# Side-chain substitutions in a minibinder against RelB4

The target was the putative antitoxin RelB4 from Methanocaldococcus jannaschii.

Target sequence: MILMVKAIVDITDENNRIINIVKAKYNLRDKSQAINKIIEEYAEFLLEDELKPEYIEKIRNIMKNEKPIYIGSIENLKKRYLGE

Starting binder sequence: SRVLVIYIRTRYRGRRLLIRLPVDDEGEIDISAAVIEGDRRRELRLTSRRARRIVAEILKRVPAEDLDVYVAGEASPEAVRELVEFIESFLNR

In silico complex, binder last:
Amino acid sequence: MILMVKAIVDITDENNRIINIVKAKYNLRDKSQAINKIIEEYAEFLLEDELKPEYIEKIRNIMKNEKPIYIGSIENLKKRYLGE
Amino acid sequence: SRVLVIYIRTRYRGRRLLIRLPVDDEGEIDISAAVIEGDRRRELRLTSRRARRIVAEILKRVPAEDLDVYVAGEASPEAVRELVEFIESFLNR
């Protein structure tokens, strides 16, 4: 069940133009649907679970300090690591 | 835990791409992509969810033989299997 909240907001002319572009692009019924669409797409950026700092540091160290080994294909990757 | 980074170089819509797929022993995958044009490299700053969708669209459209795979680091076979299954779910082979 989706709860709806009503609000009155001041929106810049430029952002209103963008809302109308989104509404047309996705064939939405009204501005509310367009605003919710924008928020949903930006929410992936804001609410994405963050990786552990130690995992990020390990990735950075590998990328900086280890020379990549050429494997070739996905099939060769499977043979090397999975024995297939 | 150990981390393996899988690099995939490919061409898509006339652009050279580098896709990076780190995976750890727990199977956690971090996806990023970069566009390489001449000497310039422009990182695509994407959320994990959007990065997964864009990489999926690329992998669905690029022939498997046009992927050049490189690796650095190590991870368990179980973690590598999860990543390979992720990649293969988009390849039509």

All structures, and every judgment of whether a substitution strengthened, weakened or preserved binding, were computed rather than measured.

## Helix 1 and the contacts around target Y55

The first step, R to Q at position 50 in binder helix 1, was predicted to be neutral for binding. The arginine had only grazed target E44, and the glutamine found no consistent partner, so this charge seemed dispensable. The starting design remained the baseline.

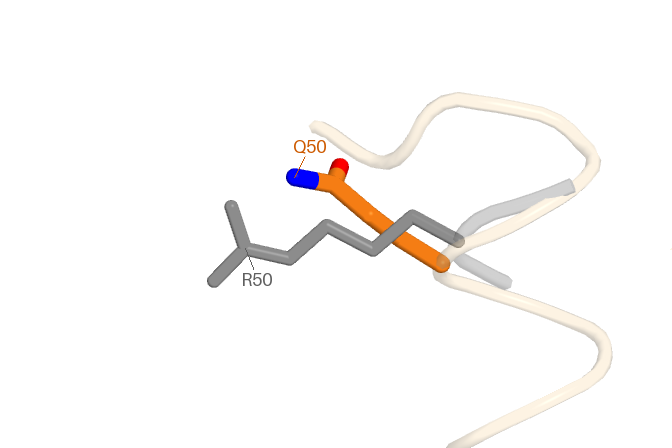
R to Q at position 50, with the old binder overlaid on the new pose, the old side chain gray and the new one orange; target residues, blue in close-ups, were too distant to draw. Here and below, any dashes link polar atoms that lie close in one sampled model; the text goes by what most predictions agree on, which may be fewer bonds.

The computed effect of D to N at position 24, in binder strand 2, was positive. The aspartate had rested against target Y55; the asparagine kept that contact and added a backbone hydrogen bond to it. A neutral amide may have settled beside the ring more easily than a charged carboxylate. This variant became the baseline.

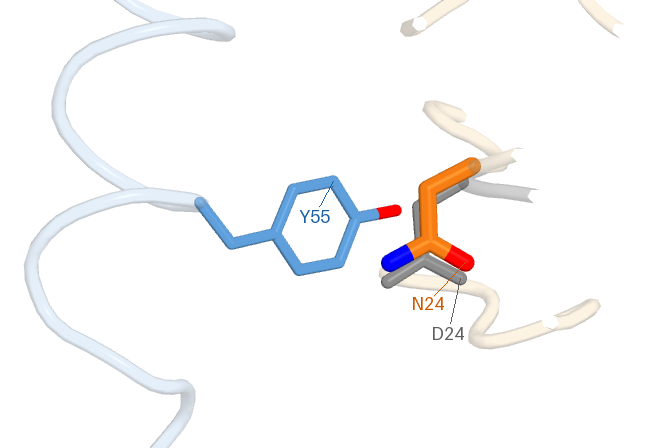
D to N at position 24, with target Y55.

Pairing N to L at position 24 with E to M at position 28 sent predicted binding downward. Both binder positions lost their backbone hydrogen bonds to target Y55. L24 still lay against the ring, whereas M28, in the following loop, merely brushed target L51. Binder E26 gained a hydrogen bond to the tyrosine, apparently without compensating. Neither substitution could be blamed alone, and both were dropped.

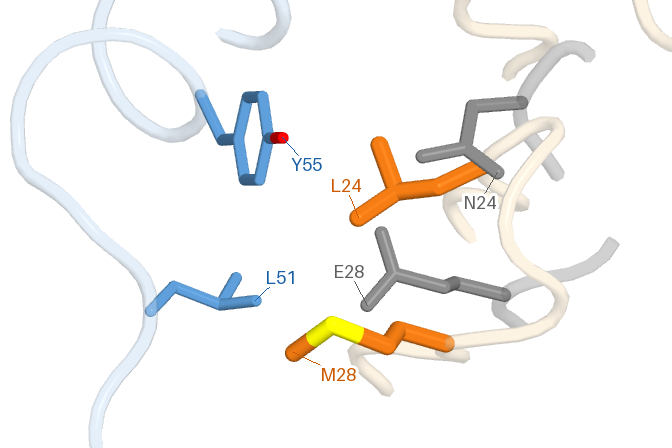
N to L at position 24 and E to M at position 28, with target L51 and Y55.

E to V at position 28 left the binder's modelled hold about as it was. Like glutamate, valine lay against target Y55 and made a backbone hydrogen bond to it, suggesting that these contacts did not need an acidic side chain. The baseline kept E28.

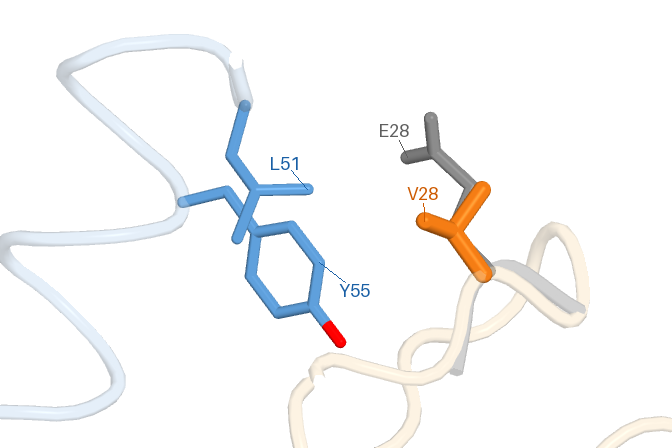
E to V at position 28, with target L51 and Y55.

## Strand 5 and the loop after strand 2

With K in place of V at position 69, the binder was predicted to be far looser than the baseline. The valine, in binder strand 5, had formed backbone hydrogen bonds with target I71 and G72 and nestled against the target from I71 to I74. The lysine variant could not be placed reliably, so its contacts were unknown. The cost of burying a charge on this largely nonpolar surface was a plausible cause, and the substitution was discarded.

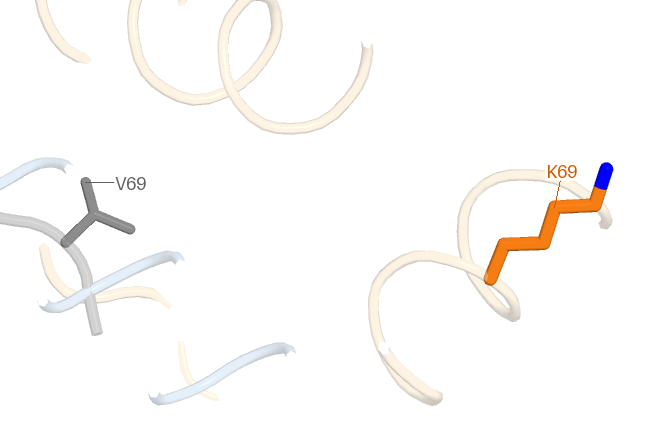
V to K at position 69, with the old binder overlaid on the new pose and no target residue near enough to draw.

For predicted binding, A to K at position 72 was neutral. Farther along strand 5, the alanine had scarcely reached target I62, E66 and P68. Lysine lay against these and target M63 and K67, and hydrogen-bonded to the backbone of M63 and E66. Elsewhere, binder Y7 lost its packing and binder P22 its hydrogen bond to target Y55, which may have offset the gains. A72 stayed.

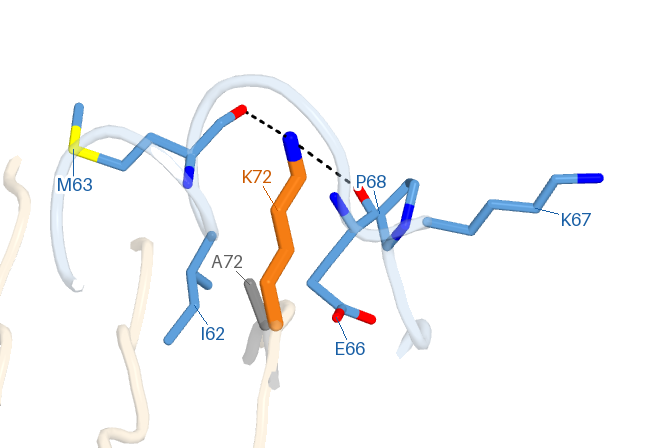
A to K at position 72, with target I62, M63, E66, K67 and P68.

V to F at position 69 had a slightly positive effect on computed binding. Phenylalanine preserved the backbone pairing and the packing along target I71 to I74, and also reached target L77. A larger nonpolar side chain probably filled this surface better than valine, without the charge that lysine had brought. F69 joined N24 in the baseline.

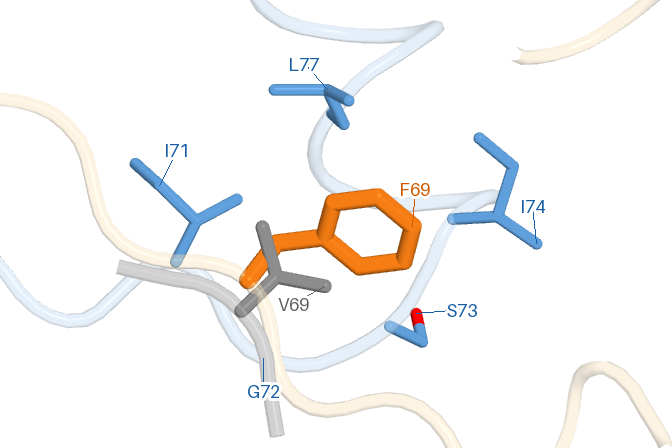
V to F at position 69, with target I71, G72, S73, I74 and L77.

The next step combined E to V at position 28 with R to Q at position 50, and predicted binding moved in neither direction. Binder V28 retained the contacts with target Y55. In this baseline, binder R50 had formed a salt bridge with target E44, which glutamine gave up at no evident net cost. Neither substitution was carried forward.

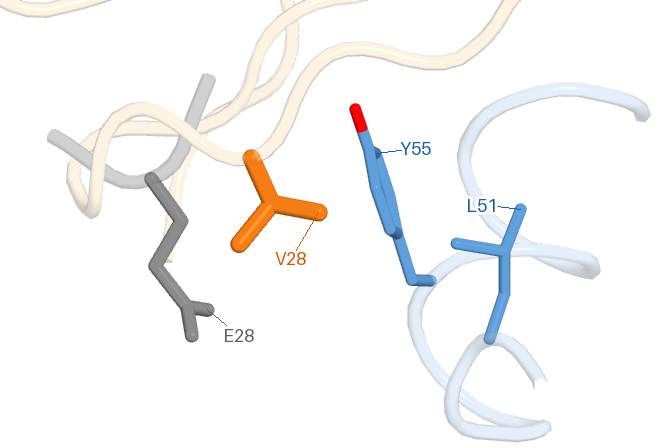
E to V at position 28, with target L51 and Y55.

I to L at position 29 left the expected hold essentially unchanged. Both isomers only skimmed target Y55 from the binder loop, so their branching probably mattered little. Binder N24 also lost its hydrogen bond to Y55 in this model, a reason not to credit that bond alone for the earlier gain. The baseline retained I29.

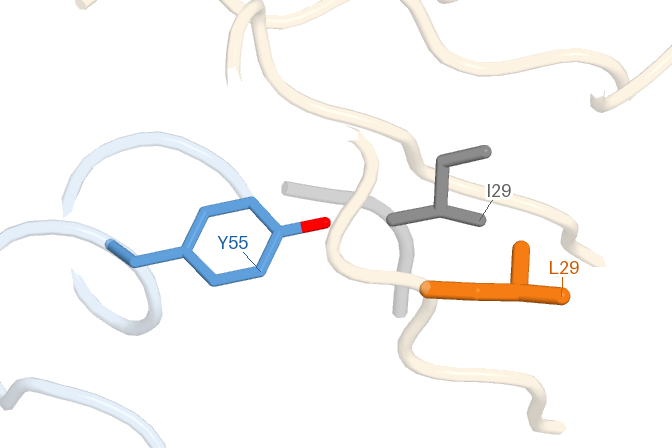
I to L at position 29, with target Y55.

## Strand 1 and helix 1

After L to F at position 4, the binder was predicted to be looser than the baseline. This strand 1 leucine had leaned on target Y81, whereas phenylalanine made only glancing contact with target I59 and I62. Neighbouring contacts shifted too: binder V3 and V5 gained target I59, but binder S1 lost its hydrogen bond to target K58, V3 left target Y55, and I6 left target L77. The bulkier ring may have changed how the strand sat. L4 was kept.

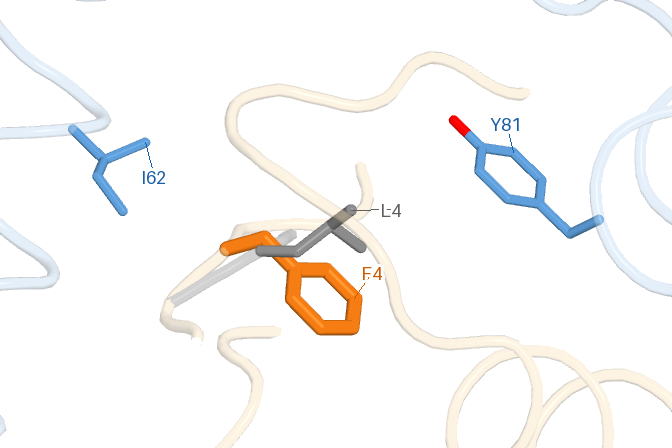
L to F at position 4, with target I62 and Y81.

S to Y at position 48 was neutral for modelled binding. The serine, in binder helix 1, had touched target E48 and hydrogen-bonded to it through both backbone and side chain, while the tyrosine hardly met it. A salt bridge gained between binder R49 and target E44 may have made up the difference. The baseline was unchanged.

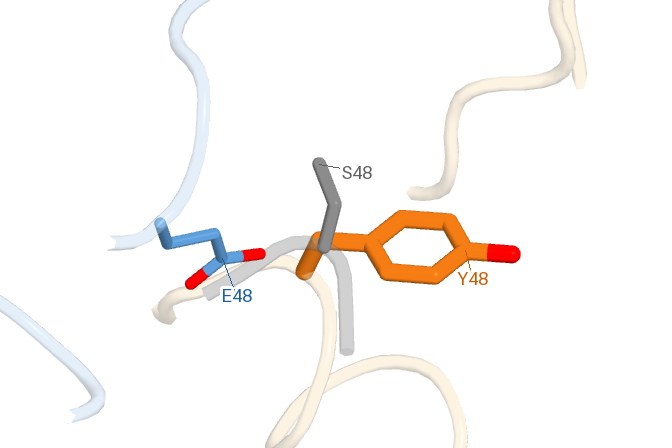
S to Y at position 48, with target E48.

## Strand 5, helix 2 and the loop contacts

The joint effect of D to K at position 30 and V to M at position 71 was predicted to be neutral. Binder loop residue 30 touched target L51 with either charge. In strand 5, methionine kept the backbone pairing with target I69 and the packing against target I71 and Y81, and extended to target R80. Meanwhile, binder F69 lost contact with target L77, so the added reach may have been only a trade. Neither substitution was retained.

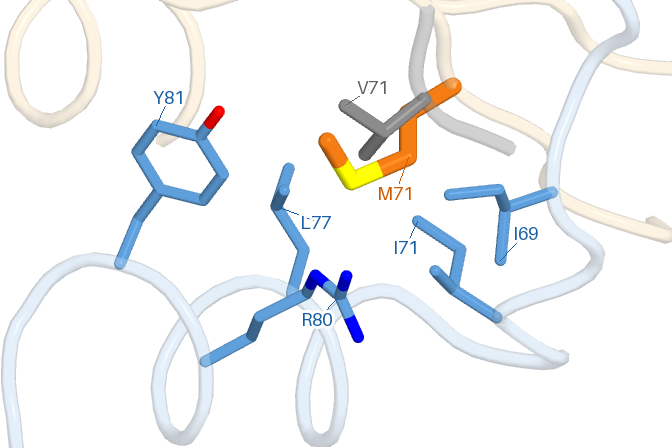
V to M at position 71, with target I69, I71, L77, R80 and Y81.

T to S at position 47, together with F to V at position 69, moved computed binding downward. The loop serine preserved threonine's hydrogen bond to target E44 and its contacts with E44 and F45. Valine maintained the strand pairing but no longer reached target I74 or L77. Given the earlier comparison at position 69, losing the ring probably contributed, although a cost from serine could not be excluded. The baseline kept T47 and F69.

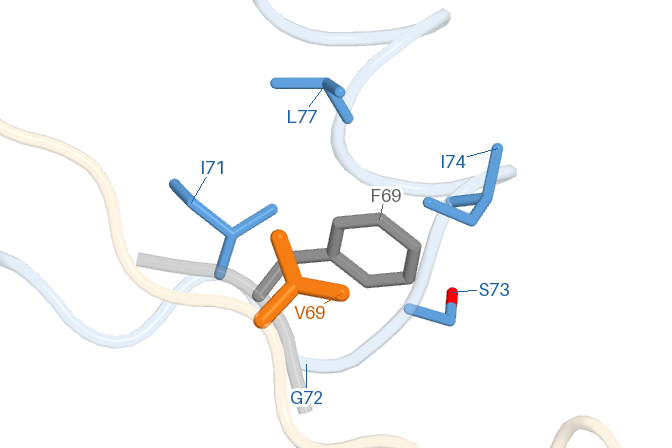
F to V at position 69, with target I71, G72, S73, I74 and L77.

V to Y at position 84 left the predicted hold much as before. From binder helix 2, valine had contacted target L77, Y81 and L82. Tyrosine kept L82 but exchanged the others for target I74 and K78, apparently an equivalent way of covering this target helix. V84 remained in the baseline.

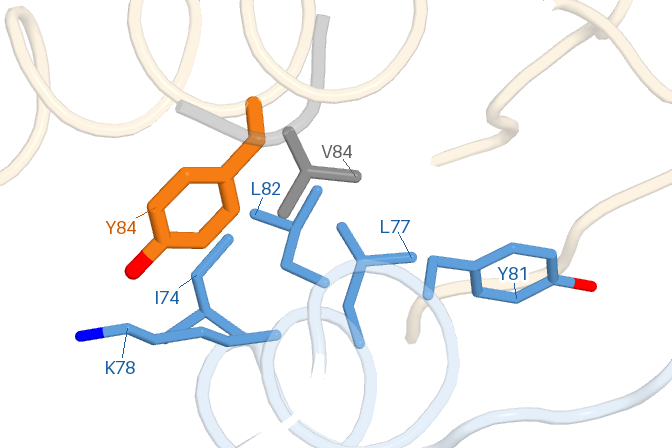
V to Y at position 84, with target I74, L77, K78, Y81 and L82.

With D to Y at position 30 and E to R at position 85, the binder was expected to be slightly tighter than the baseline. Binder loop residue 30 still touched target L51, and residue 85 in helix 2 still touched target L82. Tyrosine may have offered the leucine more nonpolar surface, or arginine may have suited the target's acidic C-terminus. The unchanged partners did not explain the gain, and neither substitution was tested alone. Both were carried forward.

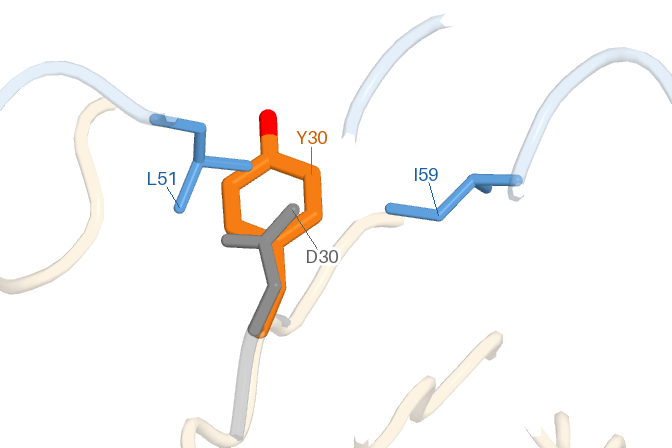
D to Y at position 30, with target L51 and I59.

## The interface as a whole

The best design carried D to N at position 24, D to Y at position 30, V to F at position 69 and E to R at position 85. Its predicted binding was far better than that of the starting design, and its interface was modelled with moderate confidence.

Final binder sequence: SRVLVIYIRTRYRGRRLLIRLPVNDEGEIYISAAVIEGDRRRELRLTSRRARRIVAEILKRVPAEDLDFYVAGEASPEAVRELVRFIESFLNR

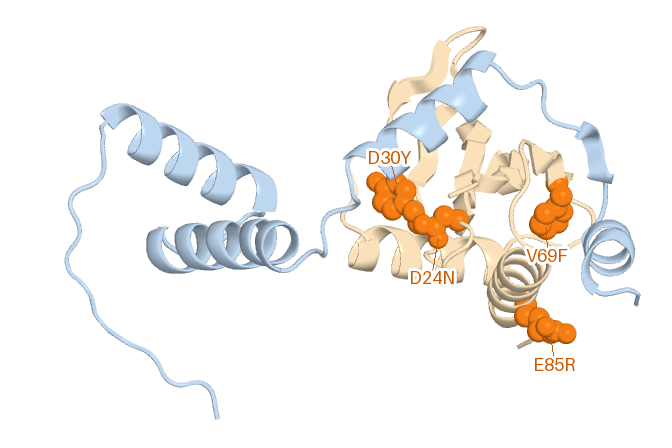
The final complex, with the target pale blue, the binder pale orange and the side chains that differ from the start as orange spheres.

The predictions favored a binder whose strand 5 paired with the target backbone at I69, I71 and G72, with a large nonpolar side chain at binder position 69 reaching target I74 and L77. Beside target Y55, they favored asparagine over aspartate at binder position 24. Valine sufficed at binder positions 71 and 84, near target Y81, and binder Y30 and R85 helped slightly as a pair. Helix 1 faced the target's acidic E41, E44 and E48, but tolerated the loss of individual polar contacts at binder positions 48 and 50.

The models argued most strongly against lysine at binder position 69. They also disfavored phenylalanine in place of binder L4, the combination of L24 with M28, and that of S47 with V69. Longer side chains at binder positions 71 and 72 reached more of the target without a predicted gain, so a new contact was best weighed against those it displaced.